Stepwise replacements in a nanobody against a P4Ha_N domain-containing protein

Target, a P4Ha_N domain-containing protein from Rhabditida (possibly one domain of it): MIITVDKPLVQEDLTGAAIGLLRLQDTYRLDTKDLADGRIYNDQGNYTFTAGDCFEVGKAAYHDGDYYHTIMWMEEAKRRLEEEEVPTASISEILEYLSFSLYKQGNLKHALKFVEELYRIG

Starting nanobody (VHH), numbered sequentially along the chain: QVKLQESGGGLVQPGGSLRLSCASSVPISSLNIMGWYRQAPGKQRELVAGILSNGKTDYADSVKGRFTISRDDAKNTVFLQMNSLTTEDTAVYYCNALSFRGIGIRGYWGQGTQVTVSS

Predicted complex (target, then binder):
């Protein structure tokens, strides 16, 4: 899929594209940051993901029960959000997905790290 | 409505020990994560220790090896055993419980109990 958000899409199209990307990522063990930069192996695409785009991919992974990729894409969303002048995603929502997904993986230390960050924001 | 009640705080000399207790109004087996936080004067509240329902624990680096979190599901109580206390451990200690509703997080706090480590 290469998630392209260069035109308005219905939510079902965006979700399907995200699931396809996640299947490709899992099959070929592709790096999350590279995919978000529009890179598949050595090929550079002509689109770079926003924090919101990464968040939507992470949400698709979450709904598929894939907590591993949920964490990877939500961390990337969080990183990109820090660089955005106009936010495309919600930091509190990202932290909620991170906290819960890490908890589900049994990673108490990192789940509590993001919970602590949530407490500081609220 | 989860209510948490801390006890066991007080004044202790450096090198001493204290045991904090946190009683819950609901079965602690129904809460996803229980933990202890502390806040020293002029500082941000910080995580001290956490424990899962399966007994897995985590500790802040500053307390590893000196503090032990534990749970007694039959008593609906979580404990913090604090050994080898130093003046840097002086703080109000808060019990915390987390309940997940999907990705939604519900946090519950006790009122806090003062721990003072002083000569």
């Amino acid at each position: 899929m290469i998630i392209t958000v260069d035109k308005p899409l219905v939510q079902e199209d965006l979700t399907g594209a995200a699931i396809g990307l996640l299947r490709l990522q899992d099959t070929y063990r592709l790096d999350t940051k590279d995919l978000a930069d529009g890179r598949i192996y050595n090929d550079q695409g002509n689109y770079t993901f926003t924090a919101g785009d990464c968040f939507e991919v992470g949400k698709a992974a979450y709904h598929d029960g894939d907590y591993y990729h949920t964490i990877m894409w939500m961390e990337e969303a969080k990183r990109r959000l820090e660089e955005e002048e106009v936010p495309t995603a919600s930091i509190s929502e990202i932290l909620e997905y991170l906290s819960f997904s890490l908890y589900k993986q049994g990673n108490l230390k990192h789940a509590l790290k993001f919970v602590e960050e949530l407490y500081r924001i609220g | 409505q989860v209510k948490l009640q801390e006890s066991g705080g007080g004044l202790v000399q450096p090198g001493g020990s204290l045991r904090l207790s946190c009683a819950s109004s609901v079965p602690i087996s129904s809460l996803n994560i229980m933990g202890w936080y502390r806040q020293a004067p002029g500082k941000q509240r910080e995580l001290v220790a956490g424990i899962l329902s399966n007994g897995k624990t985590d500790y802040a680096d500053s307390v590893k090896g000196r503090f032990t979190i534990s749970r007694d599901d039959a008593k609906n109580t979580v404990f913090l055993q604090m050994n080898s206390l130093t003046t840097e451990d002086t703080a109000v200690y808060y019990c915390n419980a987390l309940s997940f509703r999907g990705i939604g997080i519900r946090g519950y706090w006790g009122q806090g109990t003062q721990v003072t480590v002083s000569s």

All structures and changes in binding described here are a model's predictions, and none has been measured.

Step 1. What does G50R/D58N do to the binder's CDR2? G50 grazes target L108 and L112, while D58 rests on target L108 and K109 and forms a salt bridge with the lysine. Result: The predicted effect is strongly negative, and no reliable pose emerges. Arginine may be too bulky for the space over the leucines, and asparagine gives up a charge pair, but their shares cannot be separated.

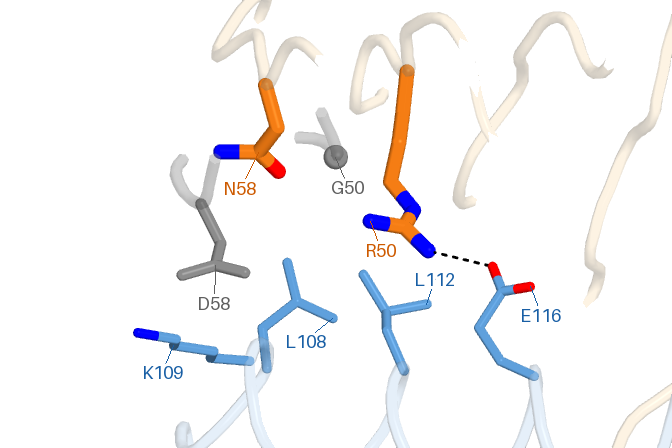
G50R/D58N near target L108, K109, L112 and E116, with old side chains gray, new ones orange and target residues blue. In every panel, a dashed line is a polar contact in that particular model; the description keeps to bonds found in a majority of the models.

Step 2. How does D58V/N96Y fare? Binder D58 pairs with target K109, and N96, in CDR3, lies against target Y119 and hydrogen-bonds to it. Result: By the model, this variant is far less likely to bind, and its placement is uncertain. Valine cannot form the salt bridge and the new tyrosine may crowd Y119, so either could be responsible.

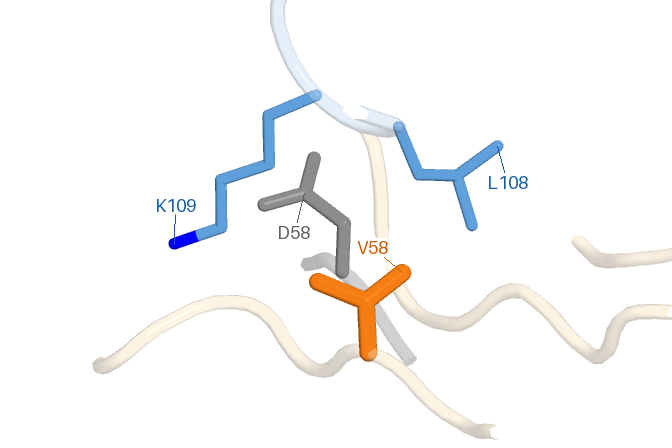
D58V beside target L108 and K109.

Step 3. Does K56Q matter in CDR2, where the binder's lysine hydrogen-bonds to the backbone of target G106? Result: The predicted effect is positive, and this becomes the running best. Glutamine keeps the bond and also lies against target L108, while binder I103 gains contact with target E96. A neutral donor may sit more comfortably beside a leucine than a charged one.

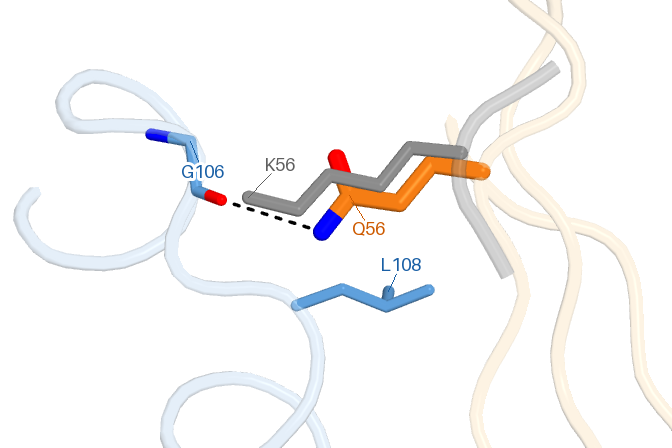
K56Q with target G106 and L108.

Step 4. What follows from F100I/G107Q in CDR3? The binder's F100 lies against target S99, F100 and Y103, and its G107 only brushes target Y119. Result: Predicted binding falls far below the running best, with no dependable pose. Isoleucine probably matches the aromatic patch less well than a flat ring, although the glutamine may contribute.

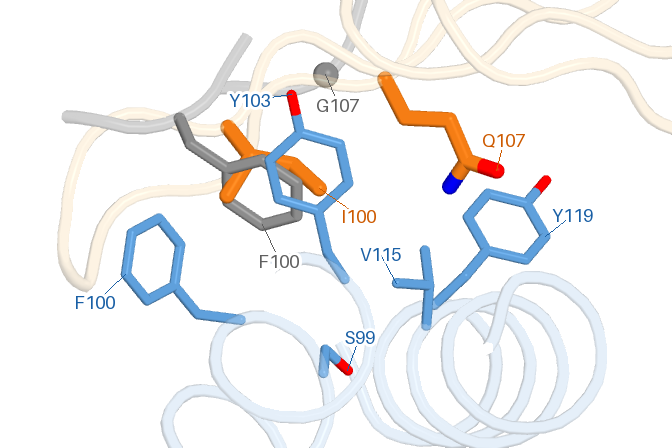
F100I/G107Q with target S99, F100, Y103, V115 and Y119.

Step 5. How much does one carbon count in I33V? This CDR1 isoleucine nestles among target Y103, L108 and L112. Result: The predicted effect is large and negative. Valine still meets Y103 and L108 but no longer reaches L112, which suggests that this hydrophobic hollow needs the longer side chain.

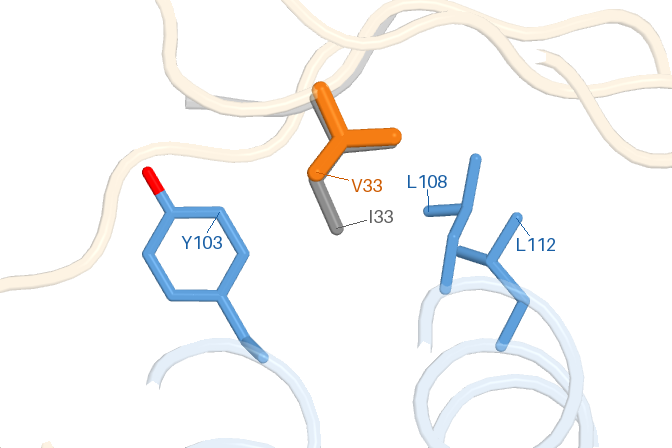
I33V among target Y103, L108 and L112.

Step 6. What about F100A/G102N? In the binder's CDR3, F100 covers target S99, F100 and Y103, and G102 sits at the edge of target Y62 and F100. Result: The variant is much less likely to bind, by the model, which cannot place it with confidence. Alanine presumably leaves the aromatic patch bare, and losing the glycine may also strain the loop.

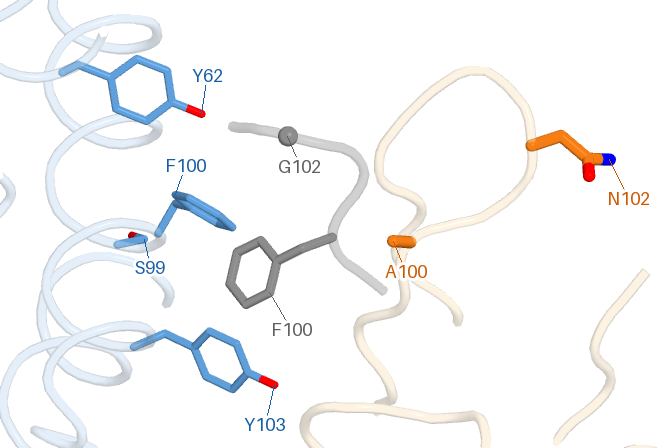
F100A/G102N laid onto the earlier design's pose, with target Y62, S99, F100 and Y103.

Step 7. How does CDR2 respond to L52Y/Y59D? Binder L52 leans on target Y103 and L108, and Y59 has only slight contact with target K109. Result: The predicted effect is sharply negative. Y52 touches L108 and hydrogen-bonds to its backbone but leaves Y103, while D59 finds no steady partner. Binder L47 and Q56 lose their hydrogen bonds to target E116 and G106. The larger ring may displace its neighbours, though neither replacement is tested alone.

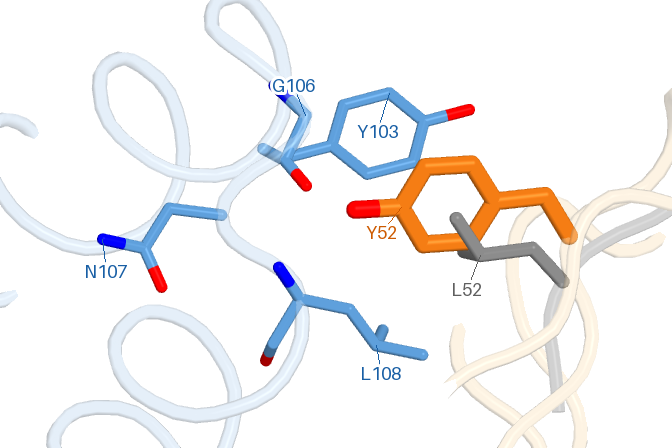
L52Y with target Y103, G106, N107 and L108.

Step 8. What happens with L98I/G102H in CDR3? Binder L98 rests on target V115, and G102 skims target Y62 and F100. Result: The model makes binding far less likely. I98 still meets V115 and H102 hardly reaches Y62, but binder I103 loses target E96 and F100. Either replacement may have shifted the loop.

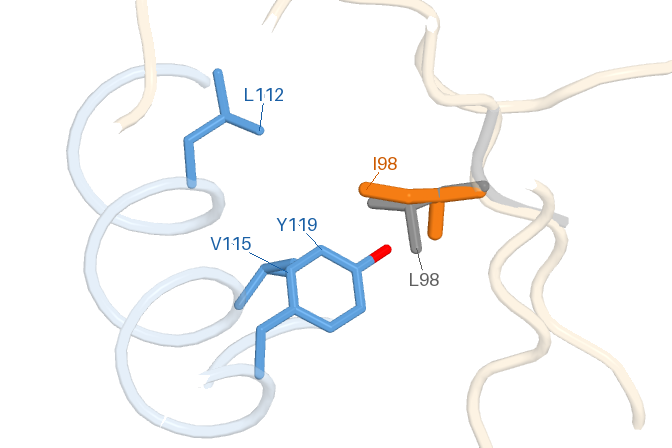
L98I with target L112, V115 and Y119.

Step 9. And G102W by itself, at the same binder glycine that skims target Y62 and F100? Result: Here the predicted effect is heavily negative. Tryptophan makes no lasting contact, and binder I103 comes away from target F100. Together with steps 6 and 8, this suggests that the loop needs glycine's small size or backbone freedom here.

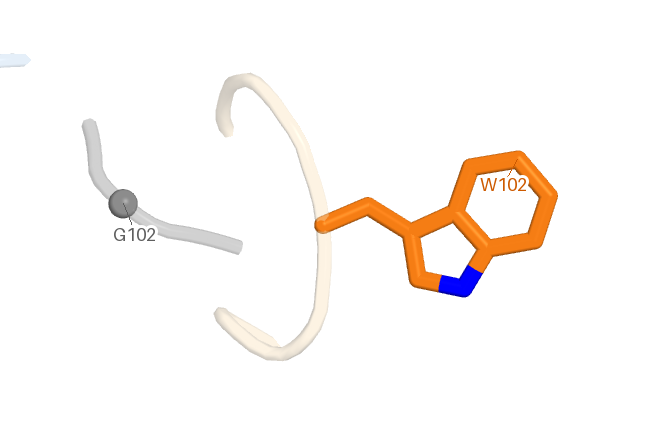
G102W, with the old binder laid onto the new pose and no target residue close enough to draw.

Step 10. What does G107L do at another CDR3 glycine, the one brushing target Y119? Result: The design is more likely to bind, by the model, and becomes the running best, now carrying K56Q/G107L. Leucine settles against Y119, probably burying more of the ring. Binder framework Y37 moves from Y119 to target I121 and E116, hydrogen-bonding to the glutamate. Binder L47 loses its bond to E116, and Q56 its contact with target L108.

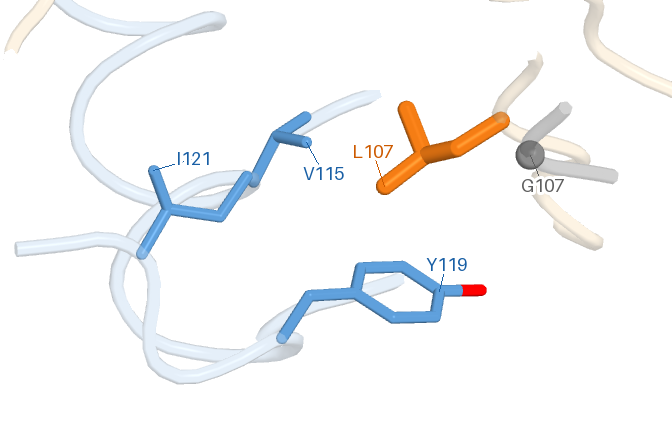
G107L with target V115, Y119 and I121.

Step 11. How is I103P received? This CDR3 isoleucine spans target Y62, E96, Y97 and F100. Result: The predicted effect is negative. Proline keeps Y62, E96 and Y97 but loses F100, likely because it is too compact to cover the whole patch. Binder I105 picks up E96, apparently without compensating.

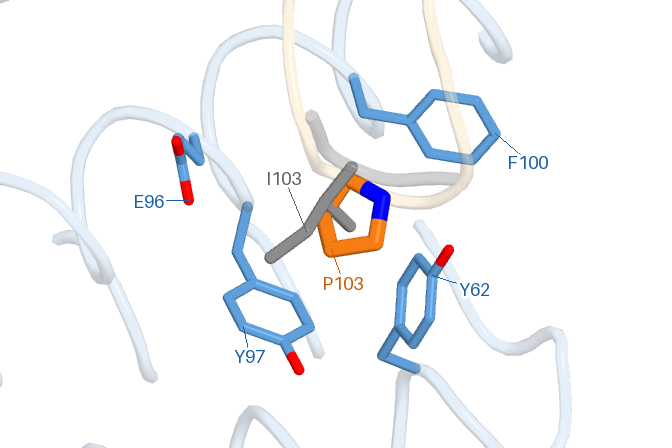
I103P with target Y62, E96, Y97 and F100.

Step 12. What of I105P? In the running best, this CDR3 isoleucine lies on target Y119 and makes a backbone hydrogen bond to it. Result: Binding becomes much less likely in the model, and no trustworthy pose is found. Proline restricts the backbone, which may not suit the loop with its present neighbours, but there are no contacts to confirm this.

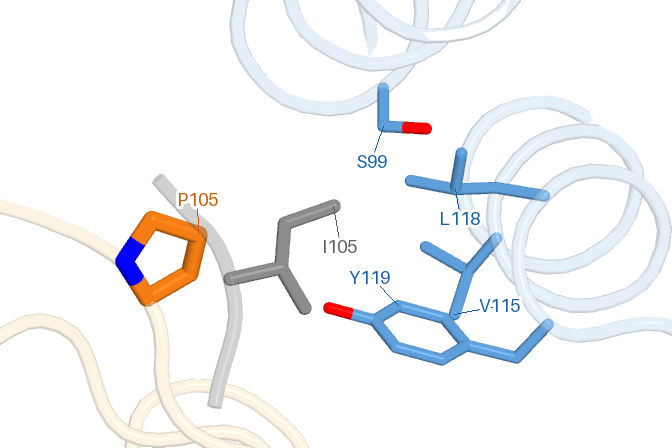
I105P laid onto the earlier design's pose, with target S99, V115, L118 and Y119.

Step 13. Does L107P change things where the binder's leucine lies against target Y119? Result: The predicted effect is about neutral, so leucine stays. Proline also rests on Y119. Binder Y37 returns from target E116 and I121 to Y119, and binder L47 regains its backbone bond to E116. The two arrangements seem to be a fair trade.

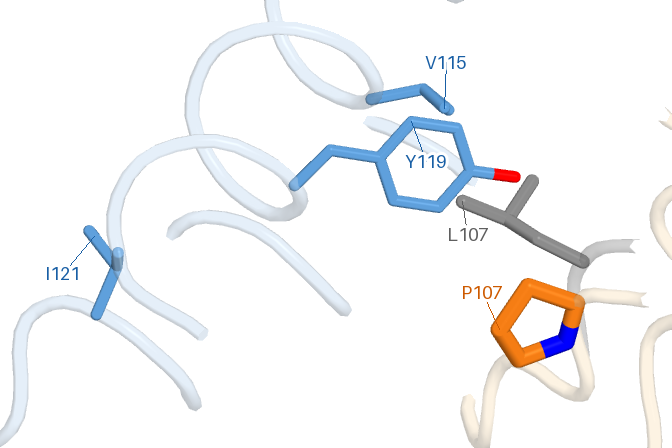
L107P with target V115, Y119 and I121.

Step 14. What does adding a charge with N32D do? This CDR1 asparagine touches target Y103 and hydrogen-bonds to it. Result: The variant is about as likely to bind as the running best, by the model, and is not kept. Aspartate preserves both interactions, suggesting that shape and hydrogen bonding matter more here than charge.

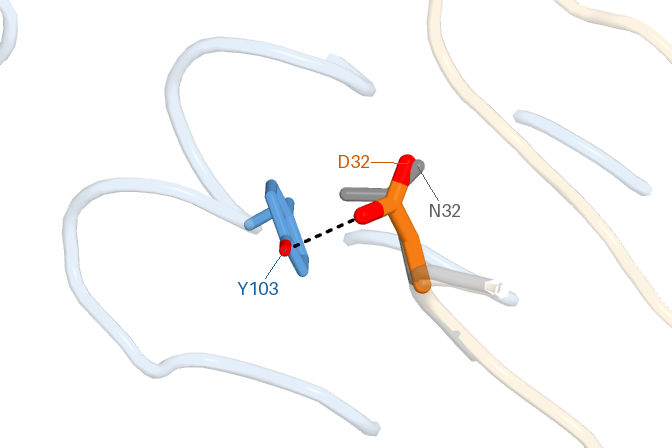
N32D beside target Y103.

Step 15. What comes of G104R/I105P in CDR3? Binder G104 just grazes target E96, and I105 has its side-chain contact and backbone bond with target Y119. Result: The predicted effect is positive, and both replacements enter the running best. P105 lies on target V115 and L118, while R104 still only grazes E96. Binder L52, Y59 and L98 gain contacts with target G106, K109 and L112, respectively, and the framework loses its hold on target I121 and G122. Given step 12, the proline depends on its new neighbour. Arginine may favor a loop shape that accommodates it, though the contacts do not show how.

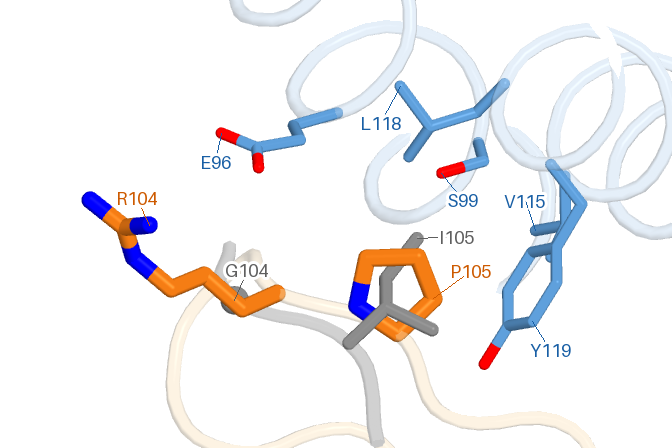
G104R/I105P with target E96, S99, V115, L118 and Y119.

Step 16. How does N32L/L107I compare? Binder N32 hydrogen-bonds to target Y103, while L107 now touches target V115 and Y119, with a backbone bond to the tyrosine. Result: The predicted effect is strongly negative, and the pose shifts. L32 trades its hydrogen bond for contact with target Y103, L108 and L112, as binder I33 loses Y103 and L108. I107 keeps only side-chain contact with Y119, and binder Y37 loses its bond to target E116. The leucine may compete for I33's hollow, but the isoleucine could share the blame.

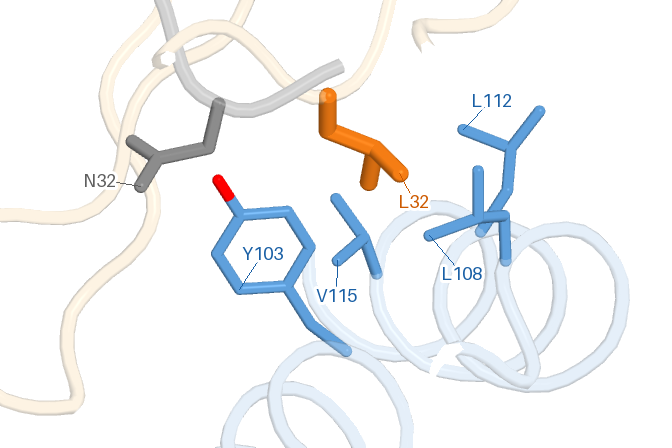
N32L with target Y103, L108, L112 and V115.

Step 17. What does N32D/D58T do? Binder N32 bonds to target Y103, and D58 lies on target L108 and K109, salt-bridged to the latter. Result: Predicted binding is essentially unchanged, and the running best stands. D32 keeps its bond, and T58 keeps the packing without the salt bridge. Binder P105 gains a backbone bond to target Y119, while the contacts that L52, Y59 and L98 gained in step 15 disappear. The salt bridge therefore looks dispensable here, which casts suspicion on G50R and N96Y in steps 1 and 2.

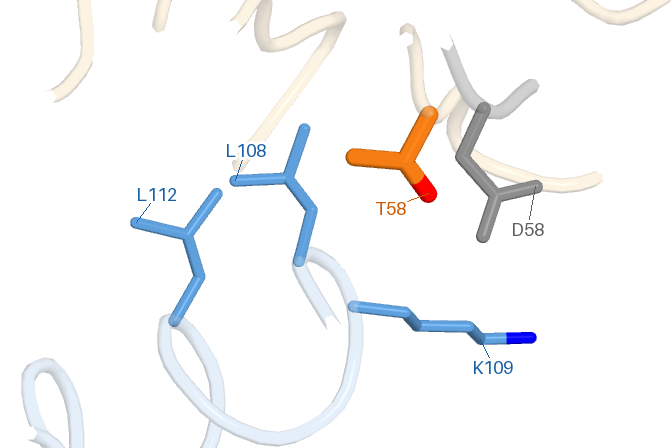
D58T with target L108, K109 and L112.

The best design overall comes from step 15 and carries K56Q/G104R/I105P/G107L. By the model, it is far more likely to bind than the start, and its interface is predicted with confidence.

Final sequence: QVKLQESGGGLVQPGGSLRLSCASSVPISSLNIMGWYRQAPGKQRELVAGILSNGQTDYADSVKGRFTISRDDAKNTVFLQMNSLTTEDTAVYYCNALSFRGIRPRLYWGQGTQVTVSS

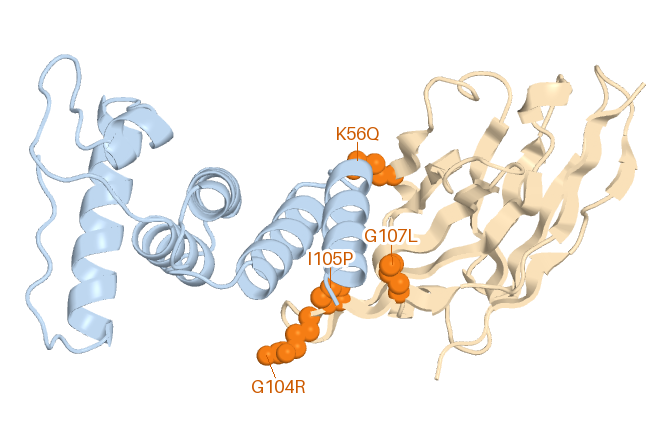
The whole final complex, with the target pale blue, the binder pale orange and side chains that differ from the start as orange spheres.

The predictions favor close hydrophobic cover of this largely helical surface. Around target Y103, L108 and L112, that means isoleucine at binder 33 and probably leucine at 52. The aromatic patch of target Y62, Y97, F100 and Y103 is served by binder F100 and I103, with glycine kept at 102. Target V115, L118 and Y119 suit binder L98, P105 accompanied by R104, and a nonpolar residue such as leucine at 107.

At the polar edges, the model favors asparagine or aspartate at binder 32 for target Y103 and glutamine at 56 for the target G106 backbone. Aspartate or threonine can serve at 58, beside target K109. It disfavors trimming binder I33 or I103, replacing G102, and introducing P105 alone. On the weaker evidence of paired replacements, also avoid removing the binder's F100 ring, placing leucine at 32, or adding bulk at 50, 52 or 96.